A protein surface that intersperses aromatic and aliphatic side chains with charged ones poses a problem of solvation: a binder must cover the nonpolar groups while leaving the polar ones either a partner or access to water. The site considered here, on a bacterial DUF3037 domain-containing protein, presented such a mixture across helices and loops.

Target sequence: MHADKLYEYAVIRLVPKPEREEFFNIGVVMFSKKEKFIRVETKICPKKFALFCPELELKEIERSLDYFKKIANGDNFASPLSHLEIPERFRWLTAVRSAIIQTSRPHPGKSADLNKTFERLFAEAVL

Starting minibinder, 68 residues: NEEEEKENIKNYVAAIKFMDISDLIYLIKQYIKYIEKIKDDPEFEQIYKFLKKILVHVIKELIKKLNQ

Here is the predicted structure of the unmutated complex.
């Protein structure tokens, strides 16, 4: 018997007008403290974007998502958030906020293969 | 280099445009903490100068949102 790996994940949402409580899924962020693992992927369906977000520019959203991905990965030396430990980066990425890029609350889970689980969750939520 | 720095600043301004007021305040606090940590370390002099420029833009964005 081998121990499964504990993780948390959240779904990344695009929320064009928060007051309408409408959104669609655009990605997943997953974290495991013990495994020192964090992974984020995004994909925006152009048809959904055009329908939900007629007043937004896709290029601007993609720049903001690139910033969030760099924070998750610890890659952006110009952002002090990238210098936080992995749990703190995940906590900031998944904090409750009133912005057009939000997440679900984190969901805990166990997995033998974190990357395989990530790909399944991404397919179910986003694709 | 100067052209790469300009592009990085432009990308940061675009990225913070969609942050709310609480995110911007938290980010400002983190910039101040990190700048204080590295301000006297000559290895980080160029990063220190760049972070100060970015902090100014974050503060400007916060002011802009407070005026909306």
């Amino acid at each position: 018997m081998h121990a499964d790996k504990l993780y948390e994940y959240a779904v990344i949402r695009l929320v064009p007008k928060p007051e309408r409580e409408e959104f669609f899924n655009i990605g997943v962020v997953m974290f495991s403290k013990k495994e020192k693992f964090i992974r984020v992927e995004t994909k925006i369906c152009p048809k959904k974007f055009a329908l939900f977000c007629p007043e937004l520019e896709l290029k601007e959203i993609e720049r903001s998502l690139d910033y969030f991905k760099k924070i998750a990965n610890g890659d952006n030396f110009a952002s002090p958030l990238s210098h936080l430990e992995i749990p703190e980066r995940f906590r900031w990425l998944t904090a409750v906020r009133s912005a057009i890029i939000q997440t679900s609350r984190p969901h805990p889970g166990k997995s033998a293969d974190l990357n395989k689980t990530f790909e399944r969750l991404f397919a179910e939520a986003v694709l | 280099n100067e052209e790469e720095e300009k592009e990085n600043i432009k990308n940061y301004v675009a990225a913070i445009k969609f942050m709310d007021i609480s995110d911007l305040i938290y980010l400002i606090k983190q910039y101040i903490k990190y700048i204080e940590k590295i301000k006297d370390d000559p290895e980080f002099e160029q990063i220190y100068k760049f972070l100060k420029k970015i902090l100014v833009h974050v503060i400007k964005e916060l002011i802009k949102k407070l005026n909306q």

All structures and binding effects described here were predicted by computation, not measured in the laboratory. Each mutant was compared with the parent sequence, meaning the best design up to that point, and substitutions always refer to the binder.

The first mutant combined p.Ala15Tyr and p.Phe18Ile in helix 1 with p.Met19Tyr in the following loop. The starting design could not be placed reliably on the target, so its contacts were unknown. I judged the combination a loser for predicted binding. The mutant's placement was also uncertain.

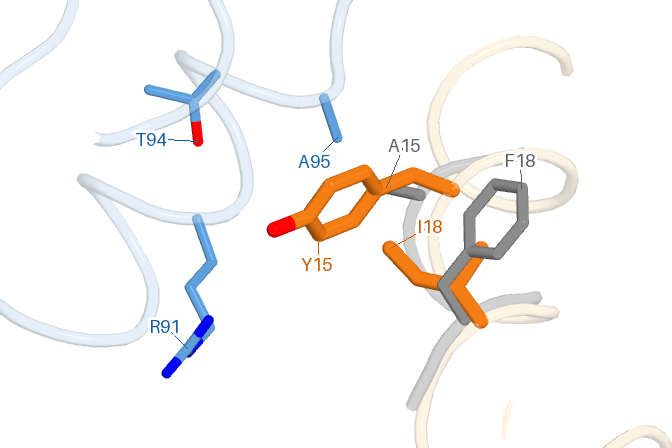
Substitutions p.Ala15Tyr and p.Phe18Ile (old side chains gray, new orange) near target Arg91, Thr94 and Ala95 (blue), with the old binder laid onto the new pose. Each close-up shows one of several predicted models, with close polar atoms joined by dashes; the text counts only contacts that most of the models share.

In helix 2, p.Tyr26Val replaced a phenol with a small branched side chain. The computed outcome for engagement of the target was a loss, with no dependable structure to explain it.

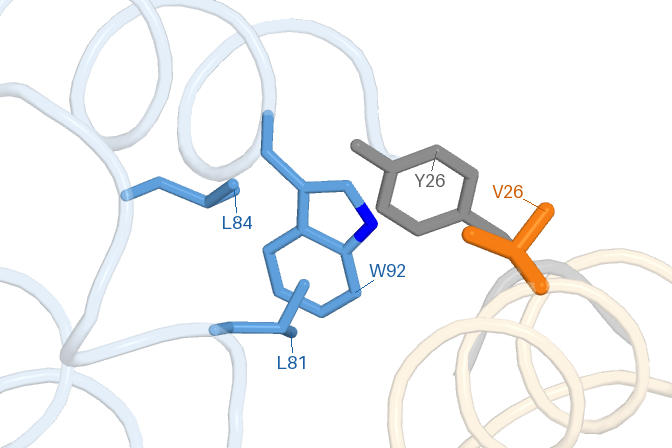
Substitution p.Tyr26Val with target Leu81, Leu84 and Trp92.

Carrying p.Leu27Val, which shortened the neighbouring side chain, the binder was expected to attach about as firmly as before. Its position remained unresolved.

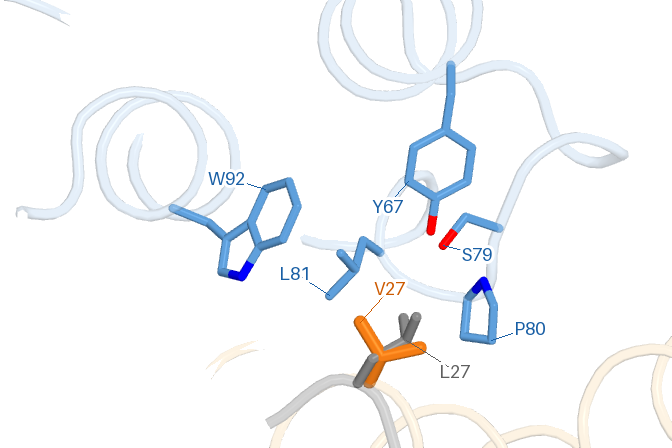
Substitution p.Leu27Val with target Tyr67, Pro80 and Leu81.

Another mutant joined p.Ala14Leu and p.Phe18Ser in helix 1 to p.Phe50Pro in helix 3. I rated it a loser for modelled binding. Proline may have disturbed the helix, but its effect was not isolated and no credible pose emerged.

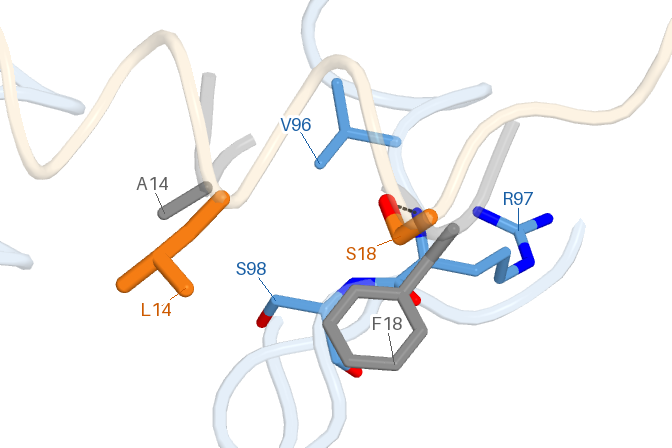
Substitutions p.Phe18Ser and p.Ala14Leu near target Val96, Arg97 and Ser98, with the old binder laid onto the new pose.

The substitution p.Phe50Tyr added a hydroxyl to the same helix 3 ring. The predicted outcome was essentially no change, and the binding mode stayed undefined.

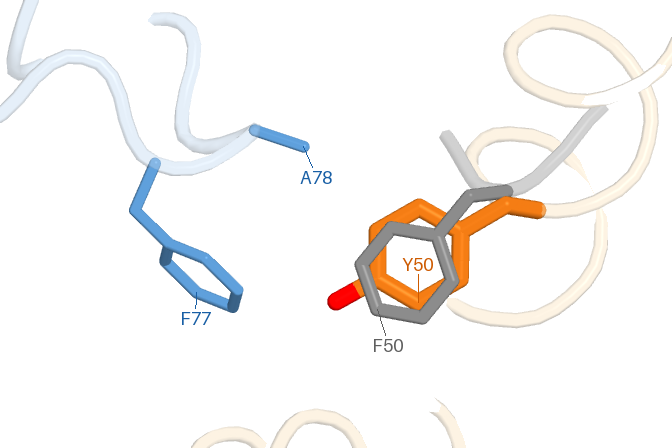
Substitution p.Phe50Tyr with target Phe77 and Ala78.

With p.Leu27Phe placing an aromatic ring in helix 2, the binder was predicted to attach less firmly. No trustworthy contacts were available to show why.

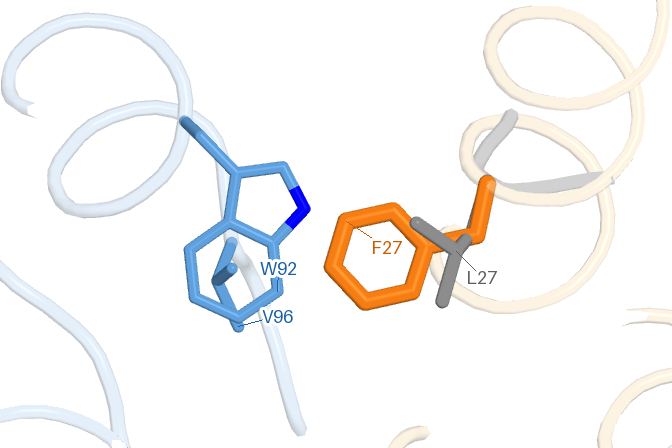
Substitution p.Leu27Phe near target Trp92 and Val96, with the old binder laid onto the new pose.

Still on the starting design, p.Tyr12Leu in helix 1 accompanied p.Ile47Leu and p.Ile54Gln in helix 3. I called this mutant a winner for predicted binding by a wide margin, and it became the parent sequence. The binder now had a well-defined pose: Leu12 lay against target Tyr67, Leu47 met target Phe77 and Ala78, and Gln54 hydrogen-bonded to the backbone of that alanine. Leucine may have fitted the aromatic surfaces better, and glutamine offered a bond that isoleucine's side chain cannot make, but the credit could not be divided.

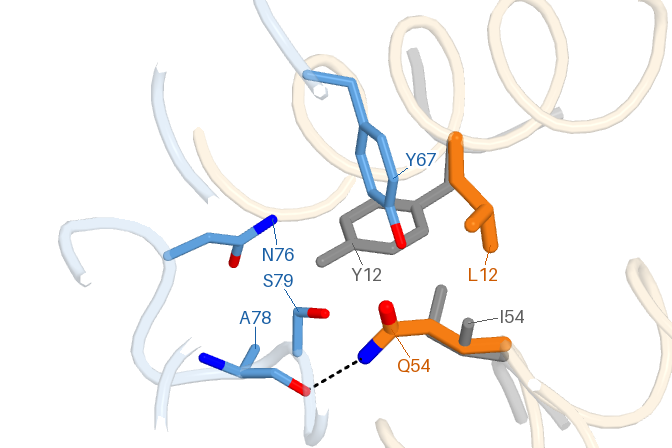
Substitutions p.Tyr12Leu and p.Ile54Gln with target Tyr67, Asn76, Ala78 and Ser79.

In helix 2, p.Asp23Glu lengthened a residue that formed a salt bridge with target Arg97. The modelled outcome for engagement was a loss. Glu23 kept the bridge and rested against the arginine, but binder Asp20 left target Ser98, suggesting that the extra methylene shifted the local fit.

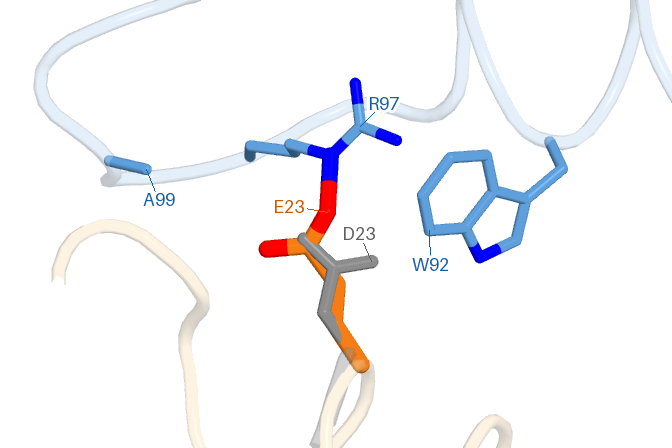
Substitution p.Asp23Glu with target Trp92, Arg97 and Ala99.

Helix 1 then received p.Glu7Met, p.Ala15Glu and p.Lys17Glu. Glu7 and Lys17 had formed salt bridges with target Arg63 and Glu60, respectively, while Ala15 touched target Ser64 and Tyr67. The mutant was expected to attach far less firmly, and could no longer be positioned reliably. Lost ion pairs, repulsion from target Glu60 and burial of a charge at binder position 15 were all plausible causes.

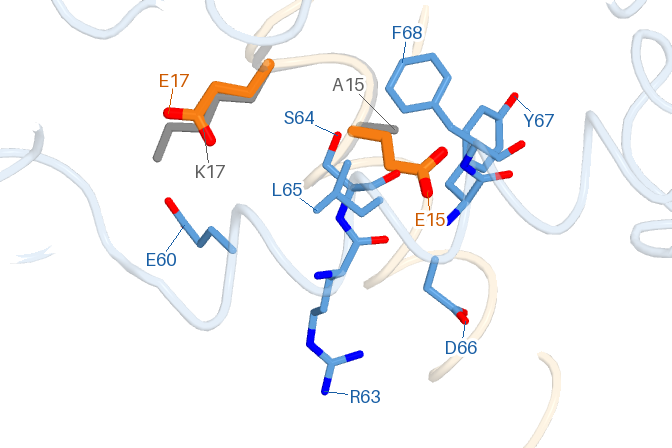
Substitutions p.Ala15Glu and p.Lys17Glu near target Glu60, Ser64 and Tyr67, with the mutant laid onto the earlier pose.

Also in helix 1, p.Asn11Leu removed an amide that hydrogen-bonded to target Arg63 and Asp66. I considered it a winner, with a large predicted gain in binding, and it was carried forward. Leu11 nestled among target Arg63, Asp66, Tyr67 and Lys70, probably exploiting the ring and the hydrocarbon stems of the charged residues. Binder Leu27 and Gln30 gained contact with target Pro80 and Leu81, respectively, although binder Glu7 lost its salt bridge.

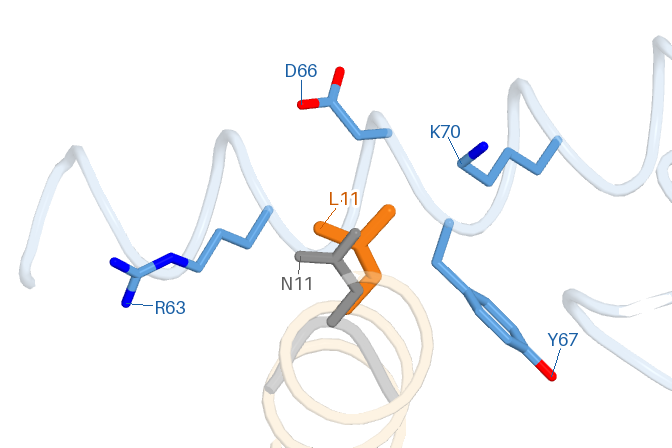
Substitution p.Asn11Leu with target Arg63, Asp66, Tyr67 and Lys70.

In helix 3, p.Leu47Thr, p.Phe50Trp and p.Gln54Tyr altered residues that all engaged target Phe77, the first two by packing and the glutamine by a bond to its backbone. The computed outcome was a loss of engagement. Neither Thr47 nor Trp50 held a persistent contact, and Tyr54 leaned on target Ala78 without the hydrogen bond. A looser grip around target Phe77 was the likely collective cause.

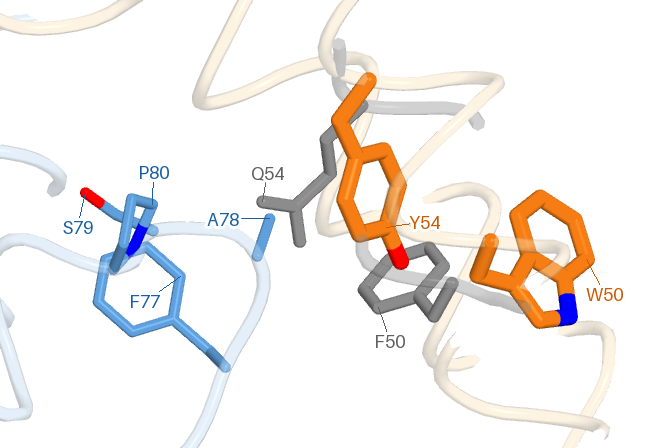
Substitutions p.Gln54Tyr and p.Phe50Trp with target Phe77, Ala78, Ser79 and Pro80.

Carrying p.Leu47Met, at a position touching target Phe77, the binder was predicted to attach with similar firmness. Methionine preserved the contact, apparently serving as an equivalent nonpolar partner.

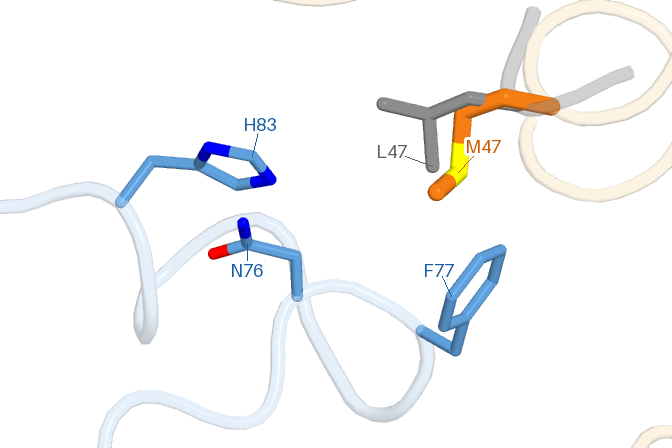
Substitution p.Leu47Met with target Asn76, Phe77 and His83.

The substitution p.Asp23Phe removed the carboxylate paired with target Arg97. I judged it neutral for predicted binding. Phe23 reached target Val96, so nonpolar contact may have offset the missing bridge. Together with the glutamate result, this suggested that charge alone did not govern the position.

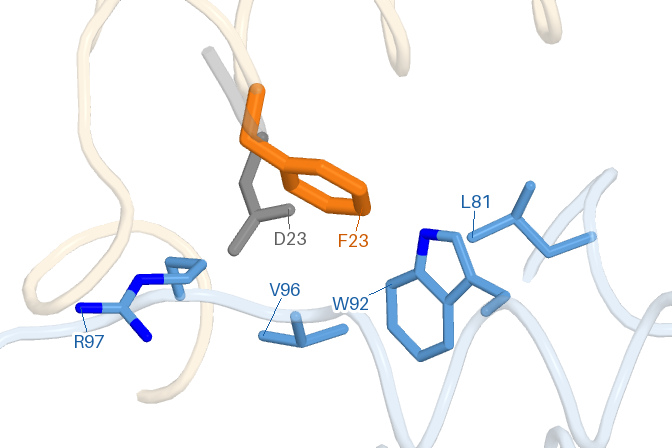
Substitution p.Asp23Phe with target Trp92, Val96 and Arg97.

The next mutant combined p.Leu11Asp with p.Tyr34Leu and p.Ile38Val in helix 2. Leu11 had occupied the patch beside target Tyr67, Tyr34 had covered target Pro80 and hydrogen-bonded to target His83, and Ile38 had no lasting target contact. The predicted outcome was a large loss. Asp11 formed salt bridges with target Arg63 and Lys70, Leu34 kept the packing without the hydrogen bond, and Val38 remained uninvolved. The new ion pairs probably failed to repay the lost nonpolar burial and hydrogen bonding, though no substitution was tested alone.

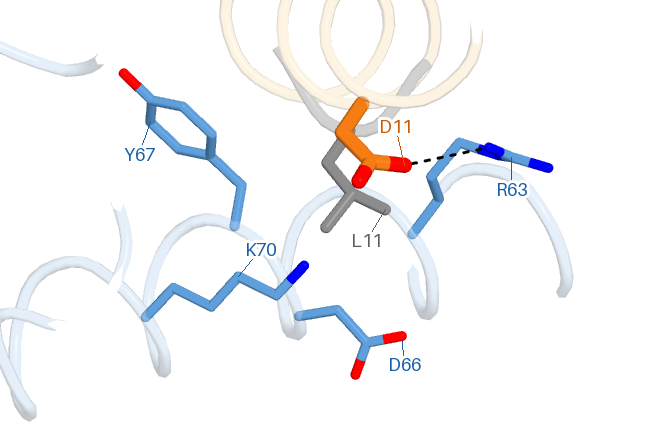
Substitution p.Leu11Asp with target Arg63, Asp66, Tyr67 and Lys70.

In helix 3, p.Phe50Val removed a ring that rested on target Phe77. The binder was expected to attach more firmly, and this mutant became the parent sequence. Val50 retained the contact, and binder Asn8 gained a hydrogen bond to target Lys70, while some contacts elsewhere lapsed. The smaller side chain may have eased the fit, but the contacts did not clearly explain the gain.

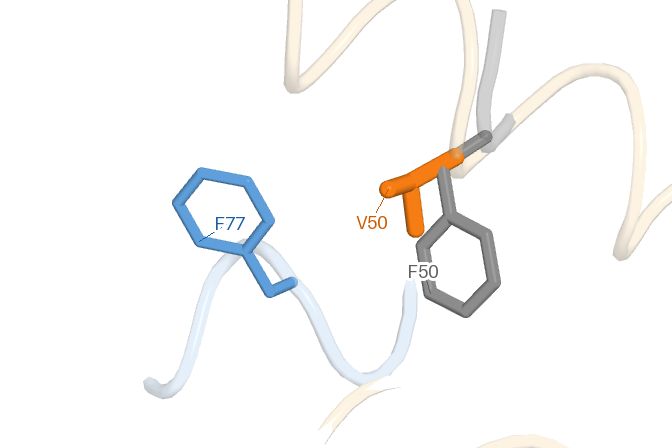
Substitution p.Phe50Val with target Phe77.

Binder Leu47, now against target Asn76 and Phe77, was made polar by p.Leu47Gln. I rated this neutral for modelled binding. Gln47 still touched target Phe77 and hydrogen-bonded to target His83, perhaps balancing the separation of binder Tyr34 from target Pro80.

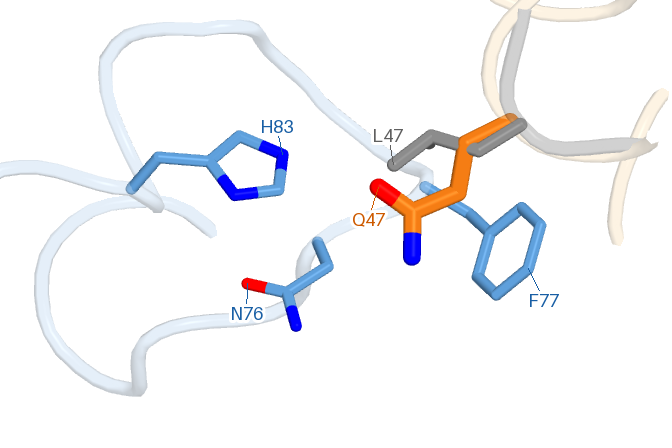
Substitution p.Leu47Gln with target Asn76, Phe77 and His83.

Tested alone, p.Ala15Tyr enlarged the helix 1 residue facing target Ser64 and Tyr67. The computed outcome was no appreciable change. Tyr15 additionally reached target Phe68 and Ile71 and hydrogen-bonded to target Trp92, but binder Phe18 lost touch with target Ser64. Accommodating the ring may have cost as much as it returned.

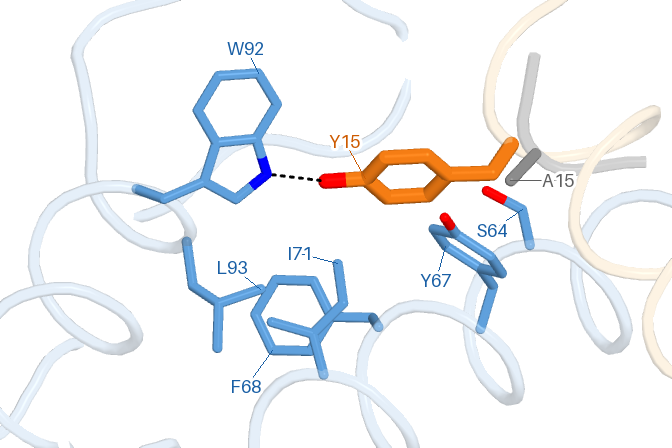
Substitution p.Ala15Tyr with target Ser64, Tyr67, Phe68, Ile71 and Trp92.

Further along helix 1, p.Phe18Ser removed a ring spanning target Glu60, Ile61, Ser64 and Ile100. The binder was predicted to attach with roughly equal firmness. Ser18 hydrogen-bonded to target Ser98, which may have compensated, although the contacts hardly explained why so much packing was dispensable.

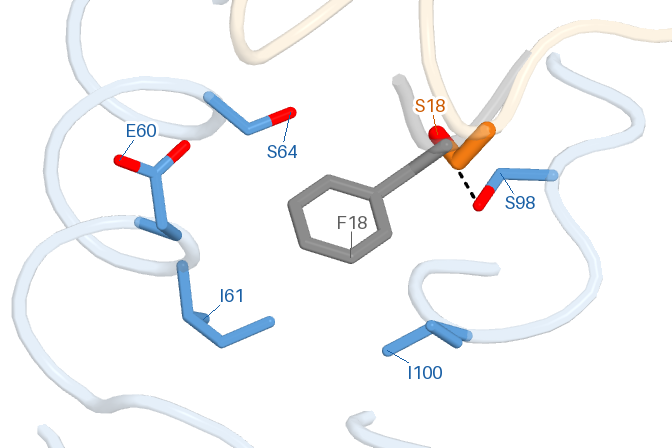
Substitution p.Phe18Ser with target Glu60, Ile61, Ser64, Ser98 and Ile100.

The best design in the series carried p.Asn11Leu, p.Tyr12Leu, p.Ile47Leu, p.Phe50Val and p.Ile54Gln. It ranked far above the start in predicted binding and had a confidently modelled interface.

Final sequence: NEEEEKENIKLLVAAIKFMDISDLIYLIKQYIKYIEKIKDDPEFEQLYKVLKKQLVHVIKELIKKLNQ

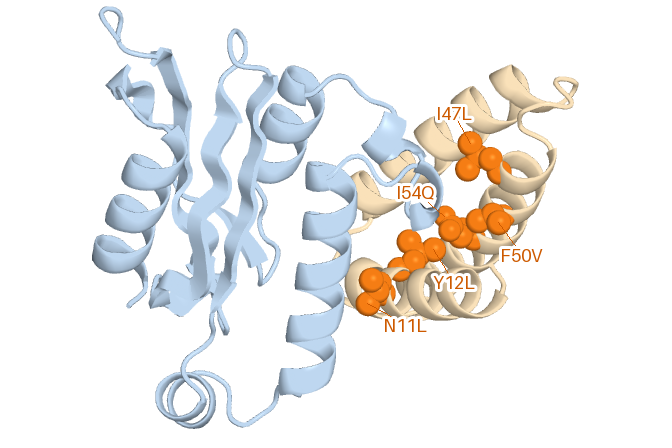
The final complex, with the target pale blue, the binder pale orange and side chains that differ from the start as orange spheres.

Overall, the predictions favoured a binder that set aliphatic side chains against target Tyr67 and Phe77. In helix 1, this meant leucine at positions 11 and 12, with the clearest evidence for Leu11, despite its charged surroundings. In helix 3, it meant a compact valine at 50, leucine, methionine or glutamine at 47, and a glutamine at 54 able to bond to the target backbone, although Leu12, Leu47 and Gln54 were introduced only as a group. Between these regions, binder Leu27, Gln30, Tyr31 and Tyr34 covered target Pro80, Leu81 and His83.

The models tolerated tyrosine at binder position 15, serine at 18 and phenylalanine at 23 without benefit. They disfavoured glutamate at 23 and, in the starting background, valine at 26 and phenylalanine at 27. They also penalised the combination that loosened helix 3 from target Phe77 and, most heavily, those that included acidic residues at binder position 11 or at 15 and 17.